# Fitting a nanobody to Staphylococcus PtpB

The nanobody covers a surface of loops and neighbouring helices on its target, the low molecular weight protein-tyrosine-phosphatase PtpB from Staphylococcus.

Target sequence: MRIIFVCTGNTCRSPMAESIAKHLLPEHQIESRGLFAVSQQTISKHAQTILEKHHLELPTNAQPFTKDDLTADLILTMTQEHLGLLIQSFGSYPQMDTLSHFVQETGDIKDPYGLALDVYEETYQQLARKINKIVKDKLV

Starting nanobody: QLQLVESGGGLVQAGGSMRLSCAASGSSIGNIDGWHRQAPGKQRELVAAINSVGSSSDDSVKGRFTISRDNTKNTVYLQMNSLKVEDTAVYYCARVDLVRGDKVYWGQGTQVTVSS

Backbone model:
């Protein structure tokens, strides 16, 4: 499957989700995008530090979400506001959801941008737990 | 709260230039500013984005459109050069307030019409 994780800038949350999911779903095509991404921007230093701490490969640089990404099998946003913006810009499609709702949970993945390294670790743990539920419950 | 007002749109001949401005009012400064456009019957698309680290433009306008901002005036600009008829759209500025959980603020939009 081709799975795309979406956040705002593609430098904090969705890049970490990409790296986690690539590790847990090596047979799938895993990507990330930002709705306001500055193209080719490197991911945040704190996100890099957390991914390296957990022995994960770093993701690709920031890329904006475009209409060509609508061909993905699954499009998972970090927040309800991201999902709303995605739908407003591109229309509603059945493969679009929030990560949390897709794994039958509540709660948005809050942006750690500008906060301490330990907040990035908390975001990582939240993402890892929810992505593990994709592996166990949604994709076999 | 934060309000965005676009200006500078209008009619221009193909090959011409135009500068759009987006004046922000209110005390909040977003971390990411962008320009989007929507042509009739088409999806809204990100044209350019800027943050504290850098800026980029969509490939369809790369080399022709440049986003910039003046933080002392709380104003964001889109310089559009070598305009083509297919650039005809309503242009919206947007600001993302990362402190407020990814809240997006939109302007009202300004029409740009490129005639042959």
């Amino acid at each position: 499957m081709r799975i795309i994780f979406v956040c705002t800038g593609n430098t904090c949350r969705s890049p970490m989700a990409e790296s986690i999911a690539k590790h847990l779903l090596p047979e799938h095509q895993i990507e990330s995008r930002g709705l306001f991404a500055v193209s080719q921007q490197t991911i945040s230093k704190h996100a890099q530090t957390i991914l390296e701490k957990h022995h994960l490969e770093l993701p690709t640089n920031a890329q904006p979400f475009t209409k060509d990404d609508l061909t993905a099998d699954l499009i998972l946003t970090m927040t309800q506001e991201h999902l709303g913006l995605l739908i407003q810009s591109f229309g509603s499609y059945p493969q679009m959801d929030t990560l949390s709702h897709f794994v039958q949970e509540t709660g948005d993945i809050k942006d750690p941008y500008g906060l301490a390294l330990d907040v990035y670790e908390e975001t990582y743990q939240q993402l890892a737990r929810k992505i593990n539920k994709i592996v166990k419950d949604k994709l076999v | 709260q934060l309000q965005l007002v676009e200006s500078g749109g209008g009619l221009v001949q193909a090959g011409g230039s135009m500068r759009l401005s987006c004046a922000a009012s209110g005390s909040s400064i977003g971390n990411i500013d962008g320009w989007h456009r929507q042509a009739p019957g088409k999806q809204r698309e990100l044209v350019a984005a800027i943050n504290s680290v850098g800026s980029s433009s969509d490939d369809s306008v790369k080399g022709r459109f440049t986003i910039s901002r003046d933080n002392t005036k709380n104003t964001v600009y889109l310089q559009m050069n070598s305009l083509k008829v297919e650039d005809t759209a309503v242009y919206y500025c947007a600001r993302v307030d990362l402190v407020r959980g990814d809240k997006v603020y939109w302007g009202q939009g300004t029409q740009v019409t490129v005639s042959s």

All structures, and all gains, losses or ties in binding, are computed rather than measured. Numbering is sequential along each chain, and residues are the nanobody's unless marked as the target's.

## Design 1

Problem: With asparagine in place of Ser56, how does binding compare with the starting design's?

Solution: It is predicted to be far worse. In CDR2, Ser56 rests against target Val38 and Ser39 and hydrogen-bonds to the latter's backbone. The mutant has no reliable pose, suggesting that asparagine cannot reproduce this fit.

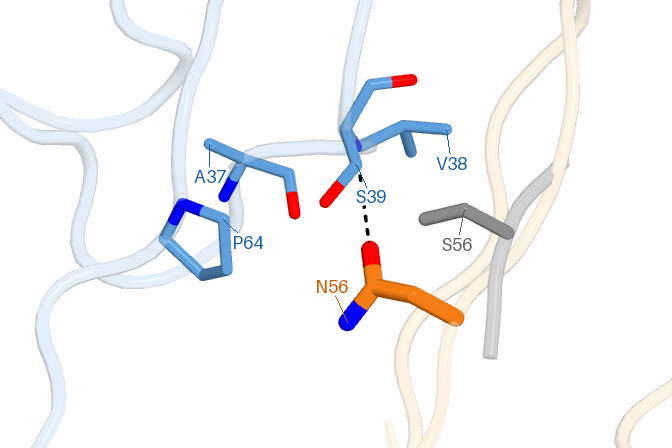
Ser56 (gray) and its asparagine replacement (orange) beside target Val38 and Ser39 (blue). Dashes in these pictures mark polar contacts in a single prediction; the text counts only contacts that most of the models share.

## Design 2

Problem: Where does a design land with alanine in place of Ile32, glutamate in place of Gly34 and arginine in place of Ser56?

Solution: Far below the start in predicted binding, with no dependable pose. In CDR1, Ile32 meets target Phe36 and Gly34 grazes it. Lost packing, a charge beside that ring or bulk at 56 could each contribute.

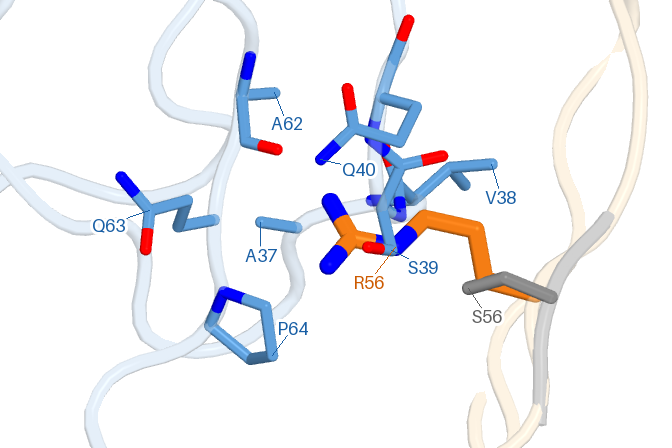
Arginine 56, overlaid on the earlier pose, near target Val38, Ser39 and Pro64.

## Design 3

Problem: Do leucine in place of Ile50, serine in place of Gly54 and alanine in place of Ser56 weaken binding?

Solution: Yes, greatly, in the prediction, and the pose is uncertain. Ile50 and Gly54 only skim target Val38, so losing Ser56's hydroxyl is a plausible cause, though not an isolated one.

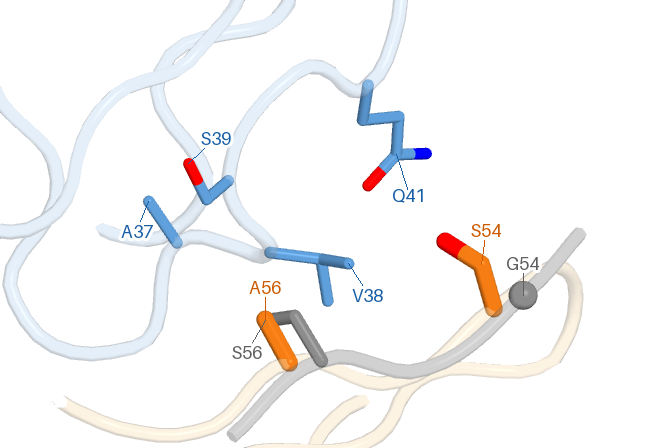
Alanine 56 and serine 54 near target Val38, Ser39 and Gln41.

## Design 4

Problem: With threonine in place of Val104, how does the nanobody compare with the start?

Solution: It is predicted to bind far worse. In CDR3, Val104 lies against target Phe36. Threonine swaps a methyl for a hydroxyl, but without a trustworthy pose the contacts cannot explain the drop.

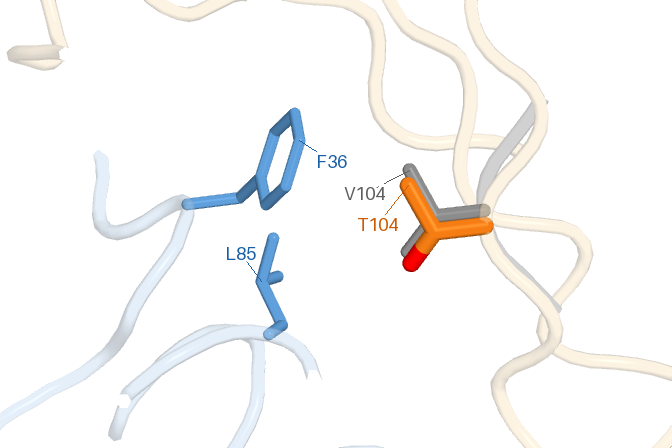
Threonine replacing Val104 near target Phe36 and Leu85.

## Design 5

Problem: Where does glycine in place of Ser56 land?

Solution: Far below the start in computed binding, without a settled pose. Removing the side chain and loosening the backbone may undo the fit against target Val38 and Ser39.

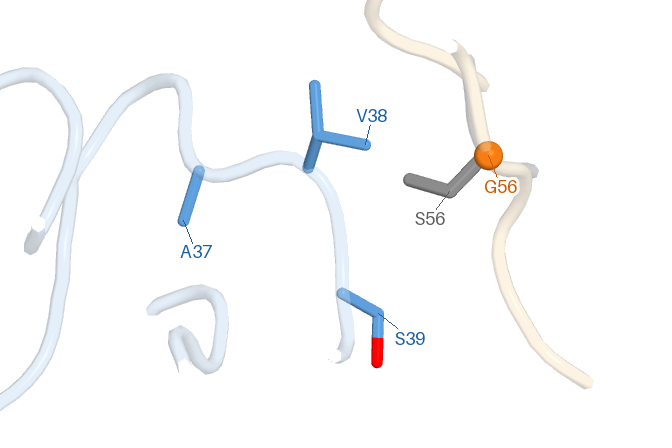
Glycine replacing Ser56 beside target Ala37, Val38 and Ser39.

## Design 6

Problem: Do aspartate in place of Val53 and arginine in place of Val99 make a weaker binder?

Solution: No, a far stronger one is predicted, and it becomes the current lead. Val99 has no steady contact, whereas arginine hydrogen-bonds to the backbone of target Asp111 and Tyr113. Position 53 loosens its contact with target Gln41, and some framework contacts change. Arginine's reach may explain the gain, but neither mutation is tested alone.

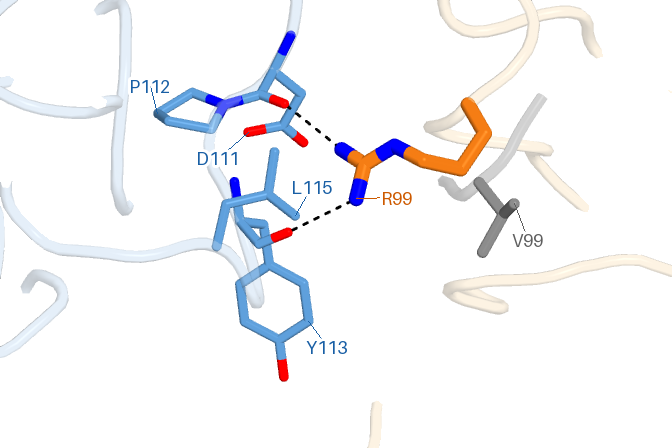
Arginine replacing Val99 near target Asp111 and Tyr113.

## Design 7

Problem: With leucine in place of Ala94, how does binding compare with the current lead's?

Solution: It is predicted to be far worse. Either residue touches target Phe36, but that ring now gains Leu46 and loses Ile32 as a partner. Extra bulk probably disturbs a snug pocket.

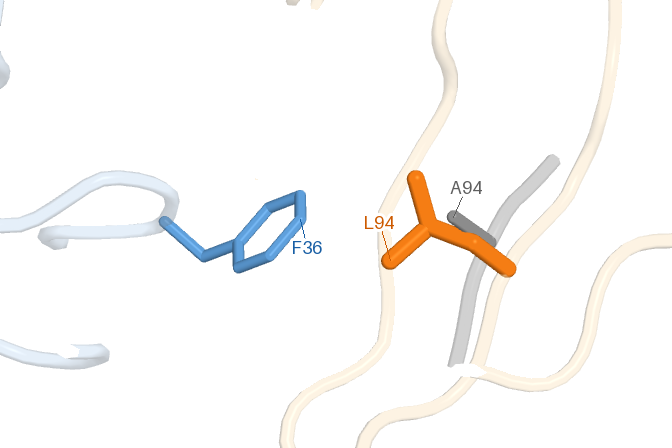
Leucine replacing Ala94 beside target Phe36.

## Design 8

Problem: Where do methionine in place of Ser55, glutamine in place of Asp102 and histidine in place of Lys103 leave the nanobody?

Solution: Far below the current lead in predicted binding, with no credible pose. Ser55 and Lys103 are peripheral, but Asp102 forms a salt bridge with target Arg13 and hydrogen bonds with target Thr8 and His82. Losing its charge is a likely contributor.

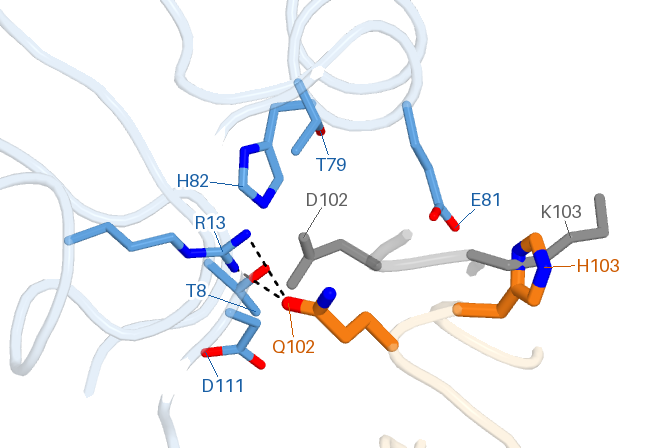
Glutamine 102 and histidine 103 near target Arg13, Glu81 and His82.

## Design 9

Problem: Does threonine in place of Val104 weaken the current lead?

Solution: No, predicted binding improves, and the mutation is kept. Threonine still meets target Phe36 and adds a backbone hydrogen bond to target Glu81. Arg44 and Leu46 regain contacts, while Asp102 loses its hydrogen bond to target His82. The contrast with Design 4 suggests that the effect depends on the mutations at 53 and 99.

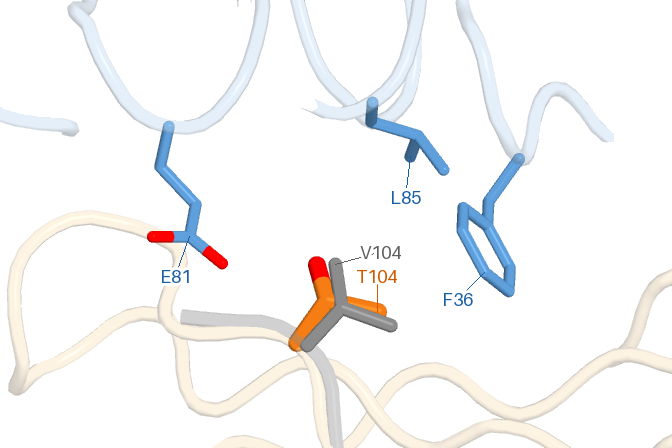
Threonine replacing Val104 near target Phe36 and Glu81.

## Design 10

Problem: With alanine in place of Ser55, how does binding compare?

Solution: It is predicted to be comparable, so the current lead stays. Both residues merely brush target Val38, and this hydroxyl seems dispensable.

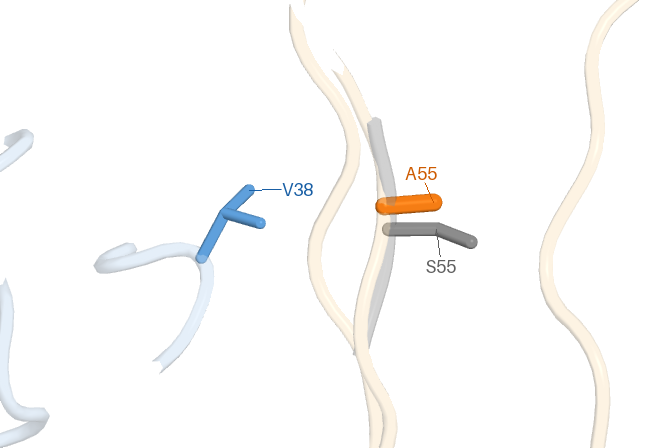
Alanine replacing Ser55 near target Val38.

## Design 11

Problem: Where does glutamine in place of Ser56 land?

Solution: Far below the current lead in modelled binding. Glutamine still touches target Val38 but loses the packing and hydrogen bond at target Ser39, perhaps because it is too long. Arg44 also lets go of target Ser89.

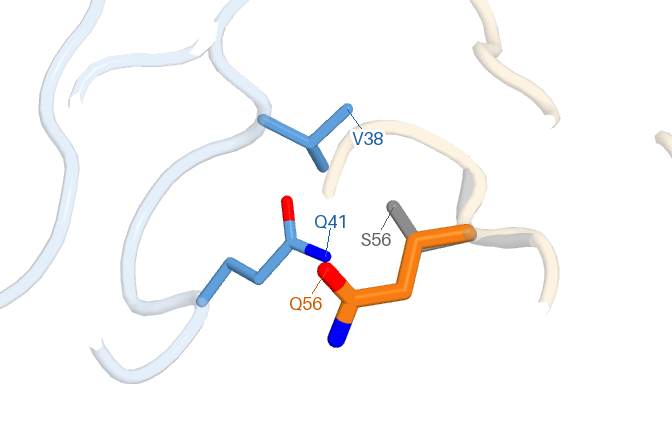
Glutamine 56 near target Val38 and Gln41, with the old binder overlaid on the new pose.

## Design 12

Problem: Do leucine in place of Asn51 and tyrosine in place of Gly101 weaken binding?

Solution: Yes, a large loss is predicted. Where glycine hardly makes contact, tyrosine leans on target Gln80, but the pose shifts. Hydrogen bonds from Asn51, Ser52 and Arg44 to target Gln41, Tyr113 and Ser89, respectively, disappear. Either mutation could be responsible.

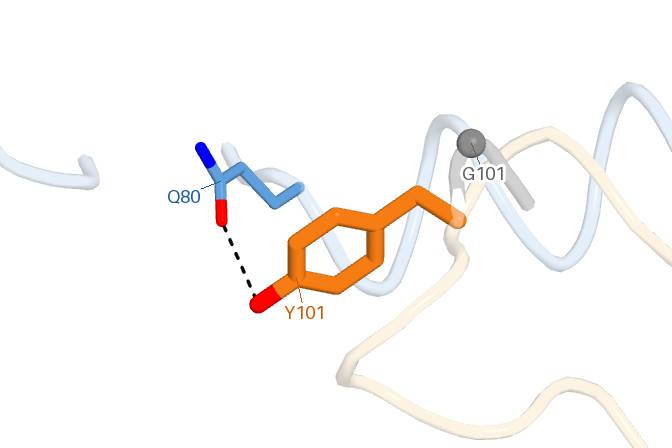
Tyrosine 101 beside target Gln80, with the old binder overlaid on the new pose.

## Design 13

Problem: With valine in place of Ile32, aspartate in place of Ser52 and asparagine in place of Gly101, how does binding compare?

Solution: It is predicted to be better, and all three carry forward. Valine keeps isoleucine's contacts with target Thr8 and Phe36, position 52 loses its hydrogen bond to target Tyr113, and Asn101 makes only glancing contacts. None of this clearly explains the gain.

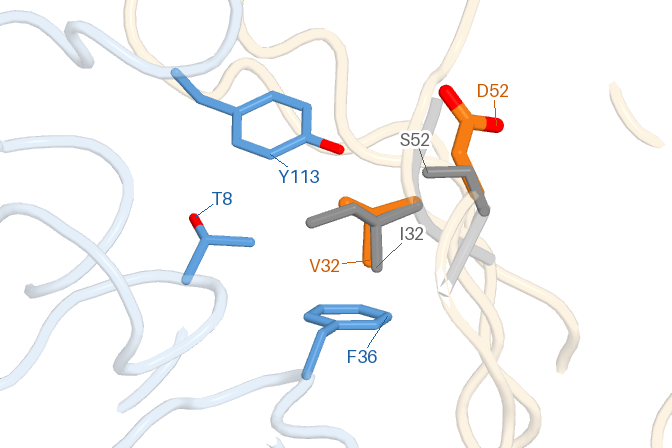
Valine 32 and aspartate 52 with target Thr8, Phe36 and Tyr113.

## Design 14

Problem: Where does a design land with alanine in place of Val32 and leucine in place of Asn51?

Solution: Far below the current lead in predicted binding. Alanine scarcely reaches target Thr8 and Phe36. Leucine trades the hydrogen bond to target Gln41 for packing against target Val38, and Ser56 loses its contacts. New contacts from Asp52, Ser55 and Asn101 apparently cannot compensate.

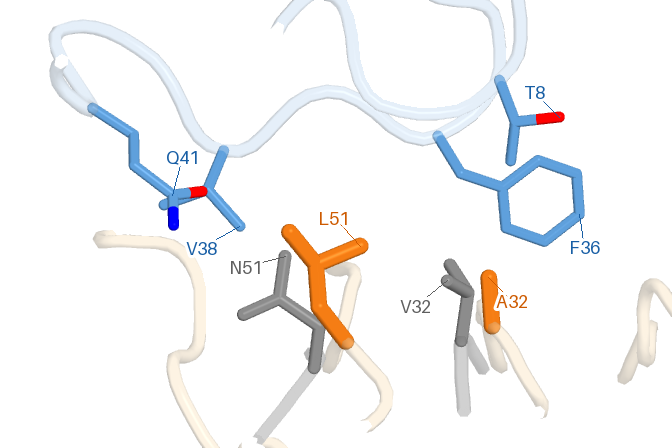
Leucine 51 and alanine 32 with target Thr8, Phe36, Val38 and Gln41.

## Design 15

Problem: Do tyrosine in place of Ser56 and isoleucine in place of Asp102 weaken the current lead?

Solution: Yes, computed binding falls sharply, and no reliable pose emerges. Tyrosine may crowd target Val38 and Ser39, while isoleucine cannot form aspartate's salt bridge with target Arg13.

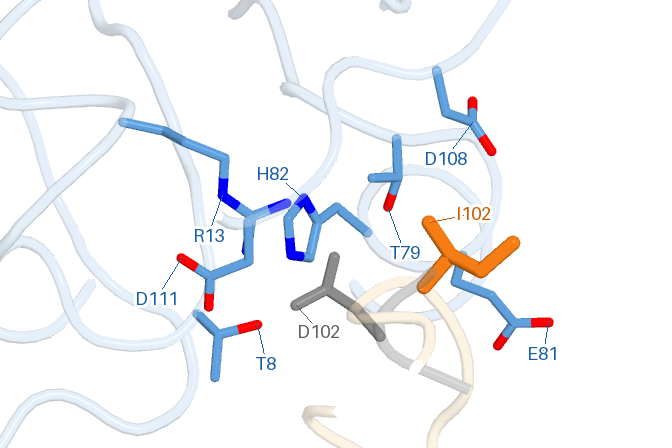
Isoleucine 102, overlaid on the earlier pose, near target Thr8, Arg13 and His82.

## Design 16

Problem: With isoleucine in place of Val32 and valine in place of Thr104, how does binding compare?

Solution: It is predicted to be far worse than the current lead's. Both restored residues touch target Phe36, but position 32 loses target Thr8. Hydrogen bonds to target Glu81 and Asp108 appear, so the contacts explain the drop poorly.

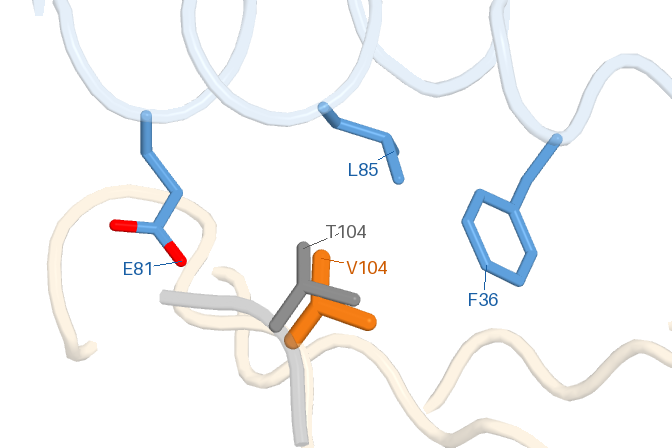
Valine replacing Thr104 near target Phe36, Glu81 and Leu85.

## What the predictions favor

Design 13 is the best overall, predicted to bind far better than the start. It carries Val32, Asp52, Asp53, Arg99, Asn101 and Thr104.

Final sequence: QLQLVESGGGLVQAGGSMRLSCAASGSSIGNVDGWHRQAPGKQRELVAAINDDGSSSDDSVKGRFTISRDNTKNTVYLQMNSLKVEDTAVYYCARVDLRRNDKTYWGQGTQVTVSS

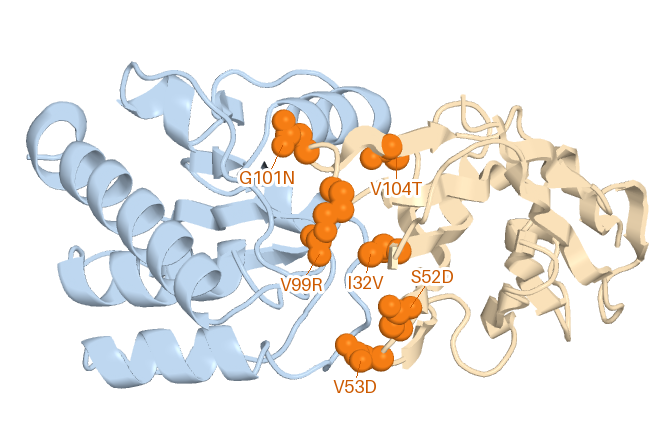
The final complex, with PtpB pale blue, the nanobody pale orange and mutated side chains as orange spheres.

The predictions favor enclosing target Phe36 with compact side chains (Val32, Ala49, Ala94, Val96 and Thr104), backed by framework His36 and Leu46. Threonine at 104 helps only once Asp53 and Arg99 are present. Leu98 covers target Thr8 and Tyr113, while Gln43, Arg44 and Trp106 meet the target helix spanning Leu85 to Phe90.

Around this core, they favor well-placed polar groups: a small serine at 56 for the backbone of target Ser39, an amide at 51 for target Gln41, a carboxylate at 102 for target Arg13, and arginine at 99 for the backbone of target Tyr113. Support for the last three comes only from combined mutations. They disfavor replacing Ser56, adding bulk at 94, and combinations that shrink position 32 to alanine or remove Asn51 or Asp102.